Interviewer: A tryptophan lies among the strands of this site on the divalent-cation tolerance protein CutA, from an unclassified Campylobacter. A nanobody is set against it, with both chains numbered sequentially.

The target is: MIVLSTTASKKEAKALGKLLLEKRLVTCVQRLKIKSMYRWENTLCKAKEYLLILKTTKENLNELESIVKANHSYEVPQFVALKADFISKEYKKWLEKECKSVKNSKKNKA

The starting nanobody is: QVQLQESGGGLVQAGGSLRLSCTVSGRGYIGRAMGWFRQAAGKGREFVAAMDWRSKKTYHTDSVKGRFTISKDSAKNTMYLQMNSLKPEDTAVYYCAHGESIDGADNPSEYENWGQGTQVTVSS

This is the structural model for those sequences.
């Protein structure tokens, strides 16, 4: 899964990315400086922002969204998940290995 | 084009208060960073305070923390600077500005439109 989110500042992007990696909710965080144009409170606005590209698993999406919302400066942060149609075998193996495993949670149900 | 106009400057005794207004008008896109800067005689422009127009997070230079408060009224497209406990060293021309980036909101080069300035004079 690829997840897109946007932060207002470089410091926020770094801090959020570090938190998500420490929690093993993502394998990789990429940051891009972007320009945005949008509507807010009936006003046309523009901004320089930071786009986060997050590499994660489907099983972690719900927890990832919760942590992003709790730690994001925006009241309504961007959180858009995209499914990969194709992912190379070794990249997928690495991505899944370094993400938190939901299967470990199922062991405790028995 | 977005245009900015300051008002509310004047002469005040040390320990007094003033509220500056910055009204945004014209056509165009308002940058998310709205800032106040000041320029004392013979000095460069100095950062005072800024606000992220969307998140409402505020930033202040250390010398004005606790004394100055930045706020907005979105319905009037107006930013305010409430200045309390004024000191003679606060004497300056105060400018409002807007820019696209909240990173470096303390850097005048990150701002693209500036008001004309309003004089604040604090007597001892």
């Amino acid at each position: 899964m690829i997840v897109l989110s946007t932060t207002a500042s470089k410091k926020e992007a770094k801090a959020l990315g570090k938190l998500l990696l420490e929690k093993r909710l993502v394998t990789c965080v990429q940051r891009l400086k972007i320009k945005s144009m949008y509507r807010w409170e009936n006003t046309l606005c523009k901004a320089k922002e930071y786009l986060l590209i997050l590499k994660t698993t489907k099983e972690n999406l719900n927890e990832l969204e919760s942590i992003v919302k709790a730690n994001h400066s925006y009241e309504v942060p961007q959180f858009v998940a995209l499914k990969a149609d194709f992912i190379s075998k070794e990249y997928k193996k690495w991505l899944e290995k370094e993400c938190k495993s939901v299967k470990n949670s199922k062991k405790n149900k028995a | 084009q977005v245009q900015l106009q300051e008002s509310g400057g004047g002469l005040v005794q040390a320990g007094g208060s003033l509220r500056l207004s910055c009204t945004v008008s014209g056509r165009g896109y308002i940058g998310r960073a709205m800032g106040w800067f000041r320029q004392a005689a013979g000095k460069g422009r100095e950062f005072v305070a800024a606000m992220d127009w969307r998140s409402k997070k505020t930033y202040h230079t250390d010398s004005v923390k606790g004394r100055f408060t930045i706020s907005k009224d979105s319905a009037k497209n107006t930013m305010y600077l409430q200045m309390n406990s004024l000191k003679p060293e606060d004497t300056a021309v105060y400018y409002c500005a807007h820019g696209e980036s909240i990173d470096g909101a303390d850097n005048p080069s990150e701002y693209e439109n500036w008001g004309q300035g309003t004089q604040v004079t604090v007597s001892s």

How do they meet?

Designer: The binder's CDR1 and CDR3 form backbone hydrogen bonds along the target strand from L44 to K48, while CDR2 reaches that tryptophan, W40, and the target's Y74 loop. All structures and outcomes here are predictions, with no measured affinities behind them. Each variant builds on the best design so far, the reference, and is compared with it.

Interviewer: Take Y29D in CDR1. The tyrosine rests against the target's M37, L44, C45 and K46.

Designer: It ranks worse, and the model cannot place the binder with confidence. A small, charged side chain probably suits this largely nonpolar patch poorly.

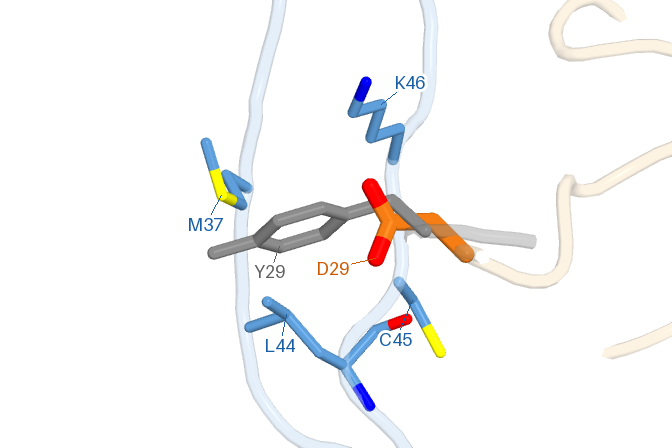
Y29D beside target M37, L44, C45 and K46, with the old side chain gray, the new one orange and target residues blue. Only one of the repeated predictions is pictured each time, with dashes for its possible hydrogen bonds; a bond that most other predictions lack is treated as absent in the text.

Interviewer: What about W53R+I102L? In CDR2, W53 grazes target W40; in CDR3, I102 lies against target A8 and S9.

Designer: The pair comes out ahead in the prediction and becomes the reference. R53 makes a backbone hydrogen bond to target W40 and another bond to T43, while L102 only brushes A8. The new polar contacts may help, but neither mutation is tested alone.

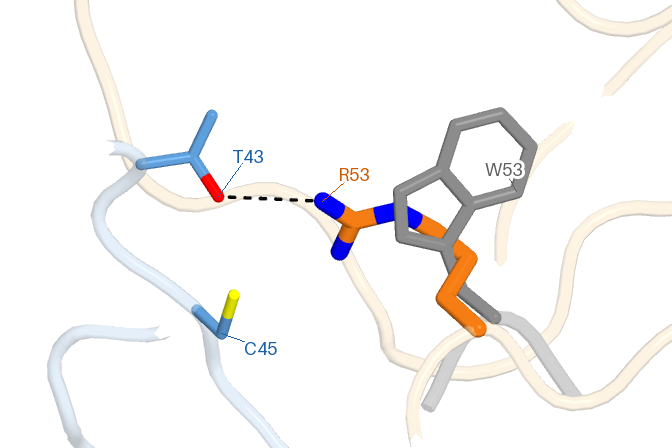
W53R with target T43 and C45.

Interviewer: Then R32P+H98W. CDR1's R32 touches target A8, A47 and Y74, hydrogen-bonds to Y74 and the K46 backbone, and pairs with E49's charge. CDR3's H98 skims target K46.

Designer: The ranking is about level, so the reference stays. P32 keeps only A47, W98 has no lasting contact, and binder E112 loses its salt bridge to K46. New CDR2 hydrogen bonds to the target's S73, Y74 and E75 may compensate.

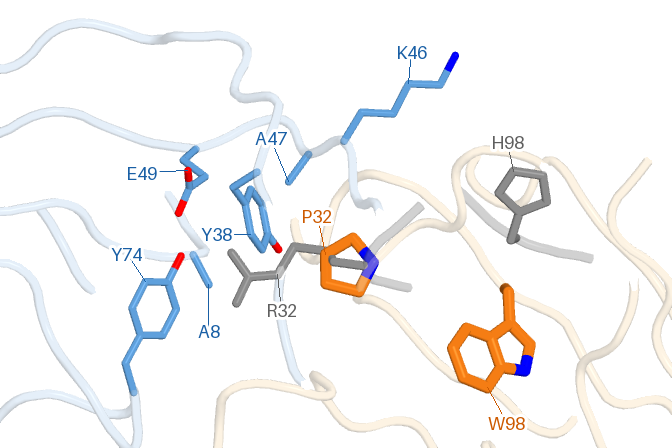
R32P+H98W with target A8, Y38, K46, A47, E49 and Y74.

Interviewer: And S55Q, at a CDR2 serine that just reaches target S73?

Designer: Expected affinity is essentially unchanged, and it is not kept. The glutamine meets target Y74 and hydrogen-bonds to its backbone, but binder R32 loses A8, perhaps cancelling the gain.

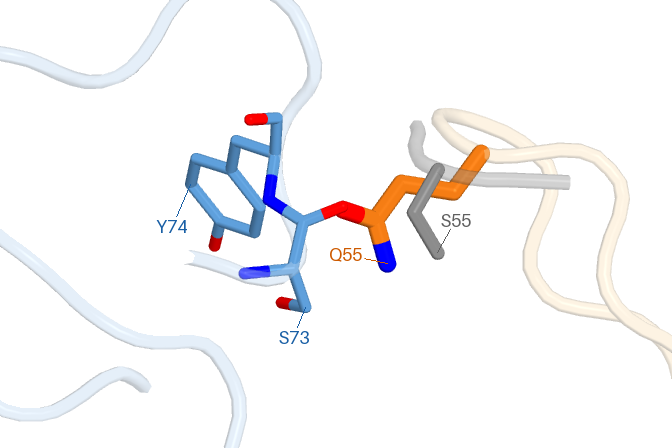
S55Q with target S73 and Y74.

Interviewer: Y29H puts a different ring where tyrosine covers target M37 and L44 through K46.

Designer: That variant is less likely to bind, by the model. Histidine reaches the same residues, so the smaller, more polar ring may simply cover them less well.

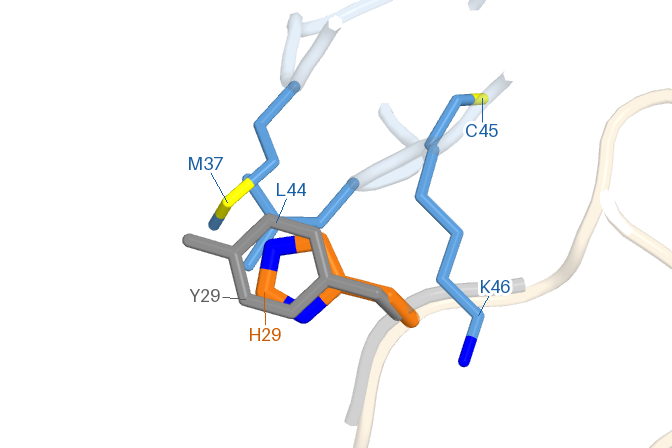
Y29H with target M37, L44, C45 and K46.

Interviewer: How does E100T fare? This CDR3 glutamate lies along target K46 to K48, with a salt bridge to K46 and a backbone bond to K48.

Designer: It ranks about the same, leaving the reference in place. Threonine gives up the salt bridge but keeps the backbone bond, and binder S55 and S74 gain contacts. The charge seems dispensable here.

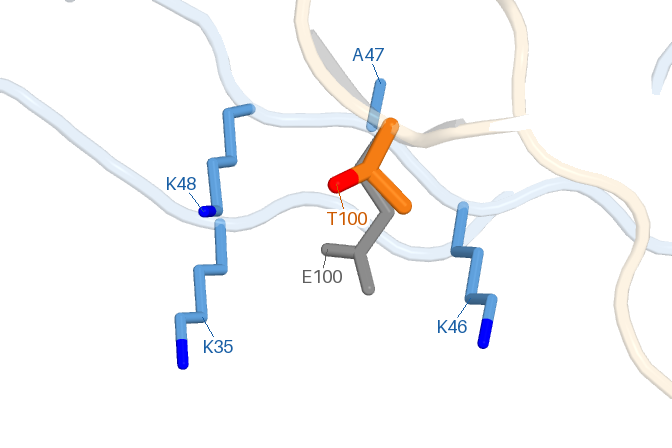
E100T with target K35, K46, A47 and K48.

Interviewer: R32Y replaces the arginine that reaches target A8, K46, A47, E49 and Y74.

Designer: It falls far behind in the prediction, with no reliable binding pose. A bulky, rigid ring may not fit where a flexible arginine can.

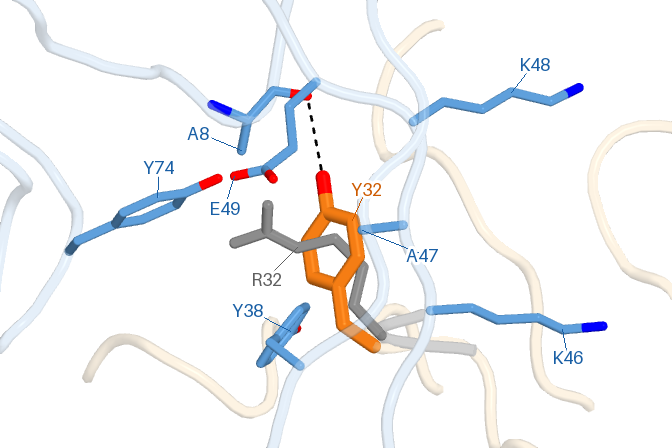
R32Y with target A8, Y38, K46, A47, K48, E49 and Y74.

Interviewer: And I30K? That CDR1 isoleucine bonds backbone to backbone with target L44 and K46.

Designer: The mutation is expected to reduce affinity, and the docking becomes uncertain. Isoleucine's branched side chain favors an extended backbone, so lysine may support the strand pairing less well.

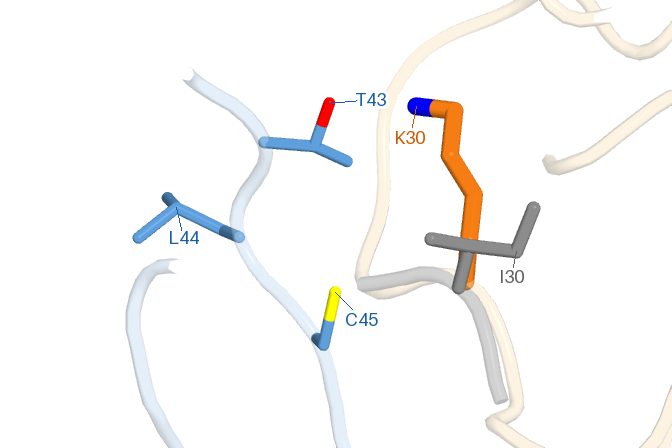
I30K with target T43, L44 and C45.

Interviewer: What happens with R32N, at the arginine that bridges to target E49 and hydrogen-bonds to Y74 and K46?

Designer: It is more likely to bind, by the model, and takes over as the reference. Asparagine keeps the K46 backbone bond and A47 contact and adds a hydrogen bond to target Y38. Binder R53 loses T43, but R54 gains a backbone bond to target E75, and S55 settles against S73 and Y74. A compact residue may let CDR2 close in, as the proline variant also suggests.

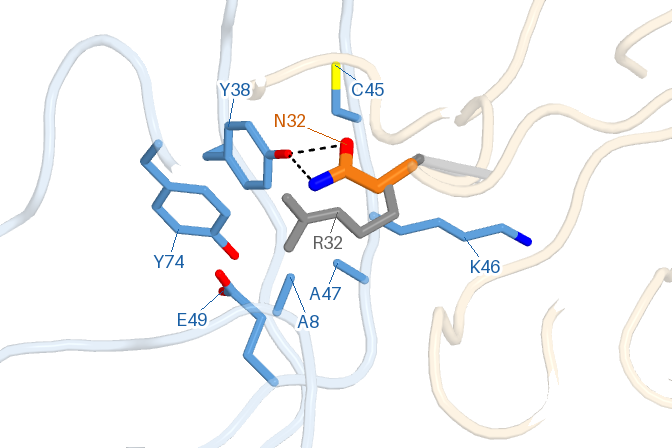
R32N with target A8, Y38, C45, K46, A47, E49 and Y74.

Interviewer: G104E changes a CDR3 glycine with no persistent target contact.

Designer: This ranks worse. The glutamate makes no stable contact either, and the shifts elsewhere offer no clear explanation. The loop may need glycine's flexibility.

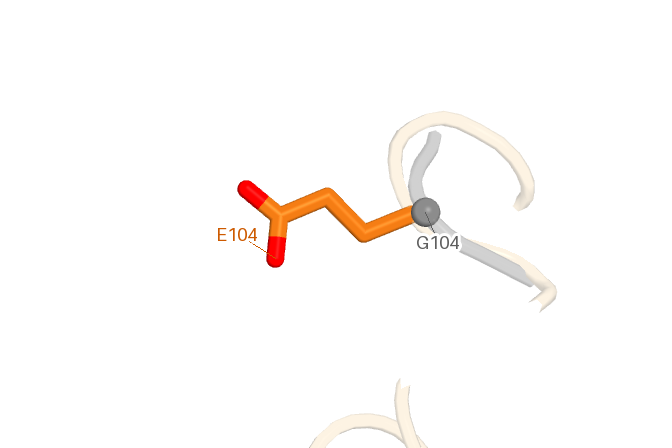
G104E, with no target residue close enough to draw.

Interviewer: And G31N, where CDR1's glycine lightly touches target K46?

Designer: The prediction puts it behind. Asparagine leans on K46 more fully and other contacts reshuffle, with binder S55 losing Y74 and L102 losing A8. A side chain here may nudge the loops out of position.

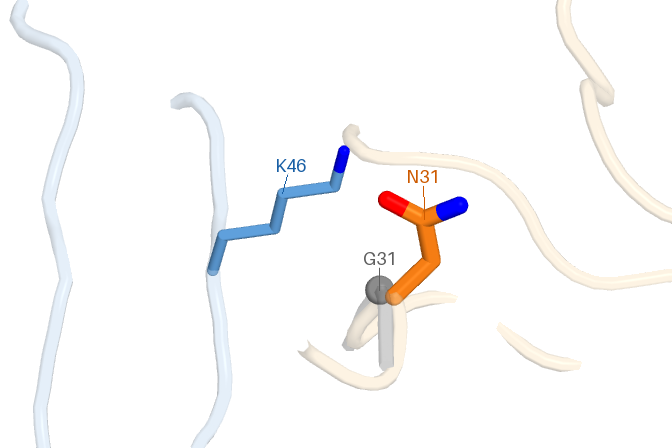
G31N with target K46.

Interviewer: S55T adds a methyl group to the serine now against target S73 and Y74.

Designer: Predicted affinity drops. Threonine keeps both neighbors, but binder R54 loses its backbone bond to E75 and L102 leaves A8. Branching close to the backbone may be awkward here, whereas unbranched glutamine was tolerated in an earlier reference.

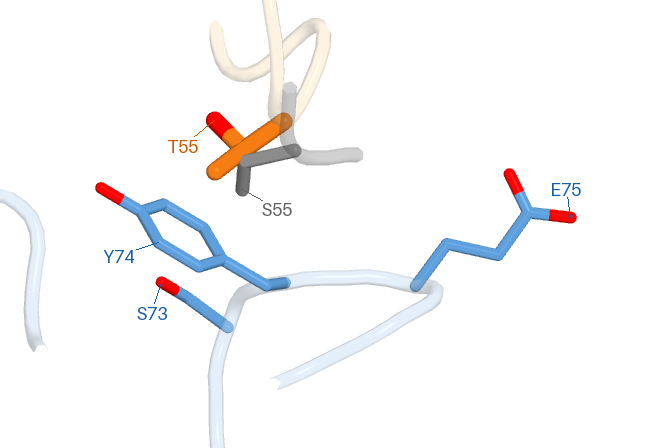
S55T with target S73, Y74 and E75.

Interviewer: What of Y29S, at the tyrosine spanning target M37, L44, C45 and K46?

Designer: By the model, binding is less likely. Serine retains L44 and K46 but seems too short for M37 and C45, and binder N32 loses A47.

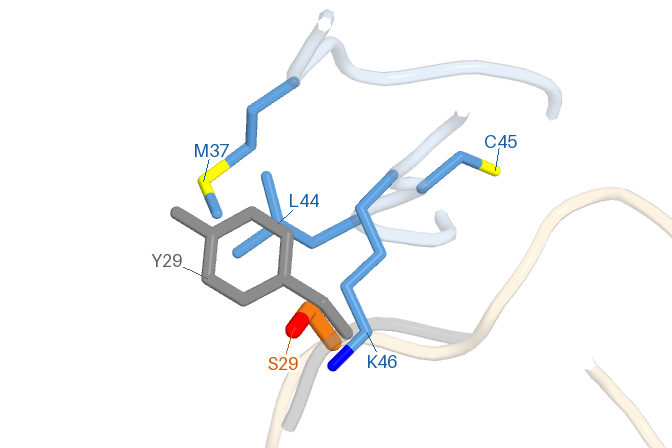
Y29S with target M37, L44, C45 and K46.

Interviewer: And Y29N, over that same patch?

Designer: It ranks worse too. Asparagine also misses target M37 and C45, consistent with this patch favoring a broad ring.

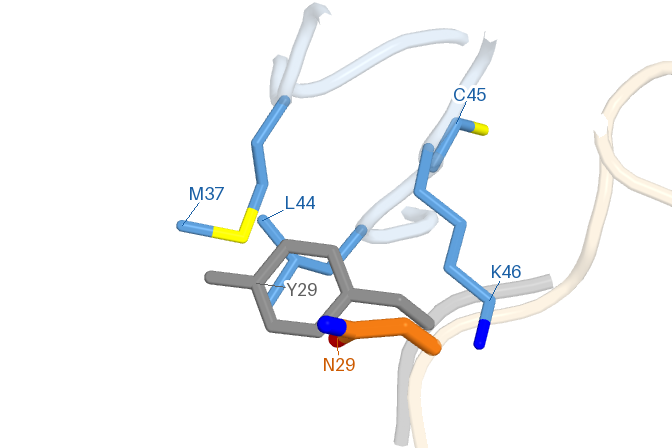
Y29N with target M37, L44, C45 and K46.

Interviewer: Consider S55Y+L102F. The serine contacts target S73 and Y74, and the leucine contacts A8.

Designer: Together they are expected to reduce affinity. Y55 extends to A8 while keeping S73 and Y74, and F102 only grazes A8. The rings may crowd each other, though neither can be blamed individually.

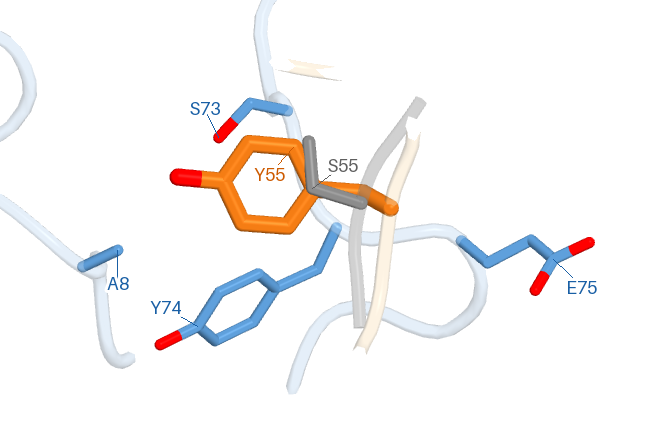
S55Y with target A8, S73, Y74 and E75.

Interviewer: How about D52S? This CDR2 aspartate brushes target A8 and Y74.

Designer: It is expected to enhance affinity and becomes the reference. Serine itself hardly touches Y74, but binder N32 switches its hydrogen bond from Y38 to Y74, and framework K72 trades target E41 for E75. The benefit looks indirect, perhaps from removing a charge near the acidic target E49.

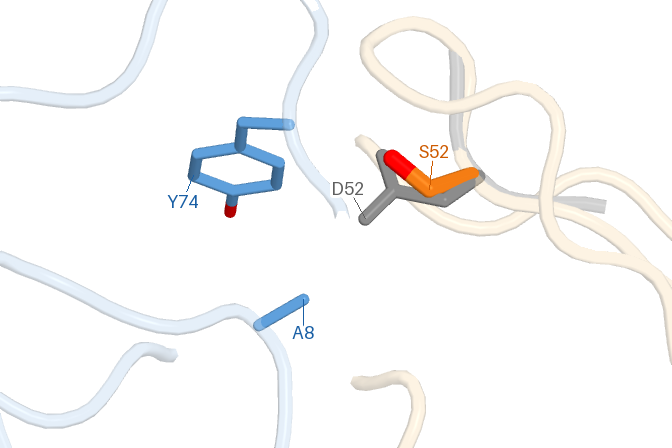
D52S with target A8 and Y74.

Interviewer: Which design is best overall?

Designer: The one carrying R32N+D52S+W53R+I102L. It ranks far better than the start, with a confidently predicted interface.

Its sequence is: QVQLQESGGGLVQAGGSLRLSCTVSGRGYIGNAMGWFRQAAGKGREFVAAMSRRSKKTYHTDSVKGRFTISKDSAKNTMYLQMNSLKPEDTAVYYCAHGESLDGADNPSEYENWGQGTQVTVSS

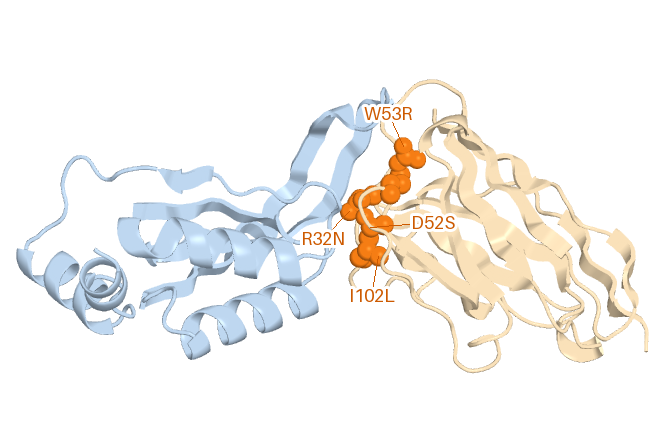
The final complex, with the target pale blue, the binder pale orange and side chains that differ from the start as orange spheres.

Interviewer: So what does this target want from a binder?

Designer: The predictions favor backbone pairing with its L44 to K48 strand, through binder I30, N32 and E100. They favor tyrosine at 29 over the M37 patch, branched isoleucine at 30, and compact asparagine at 32.

In CDR2, they favor small serines at 52 and 55 beside the target's Y74 loop. Binder R53 hydrogen-bonds to target W40 and T43, and R54 lies against Y38, W40 and Y74 while pairing with E49. In CDR3, D103 hydrogen-bonds to target K10 and Y50. R54 and D103 are never varied, so their importance rests on modelled contacts alone.

The predictions disfavor smaller polar residues at binder position 29, lysine at 30, a bulky ring at 32, threonine at 55, and the replacements tried for glycines 31 and 104.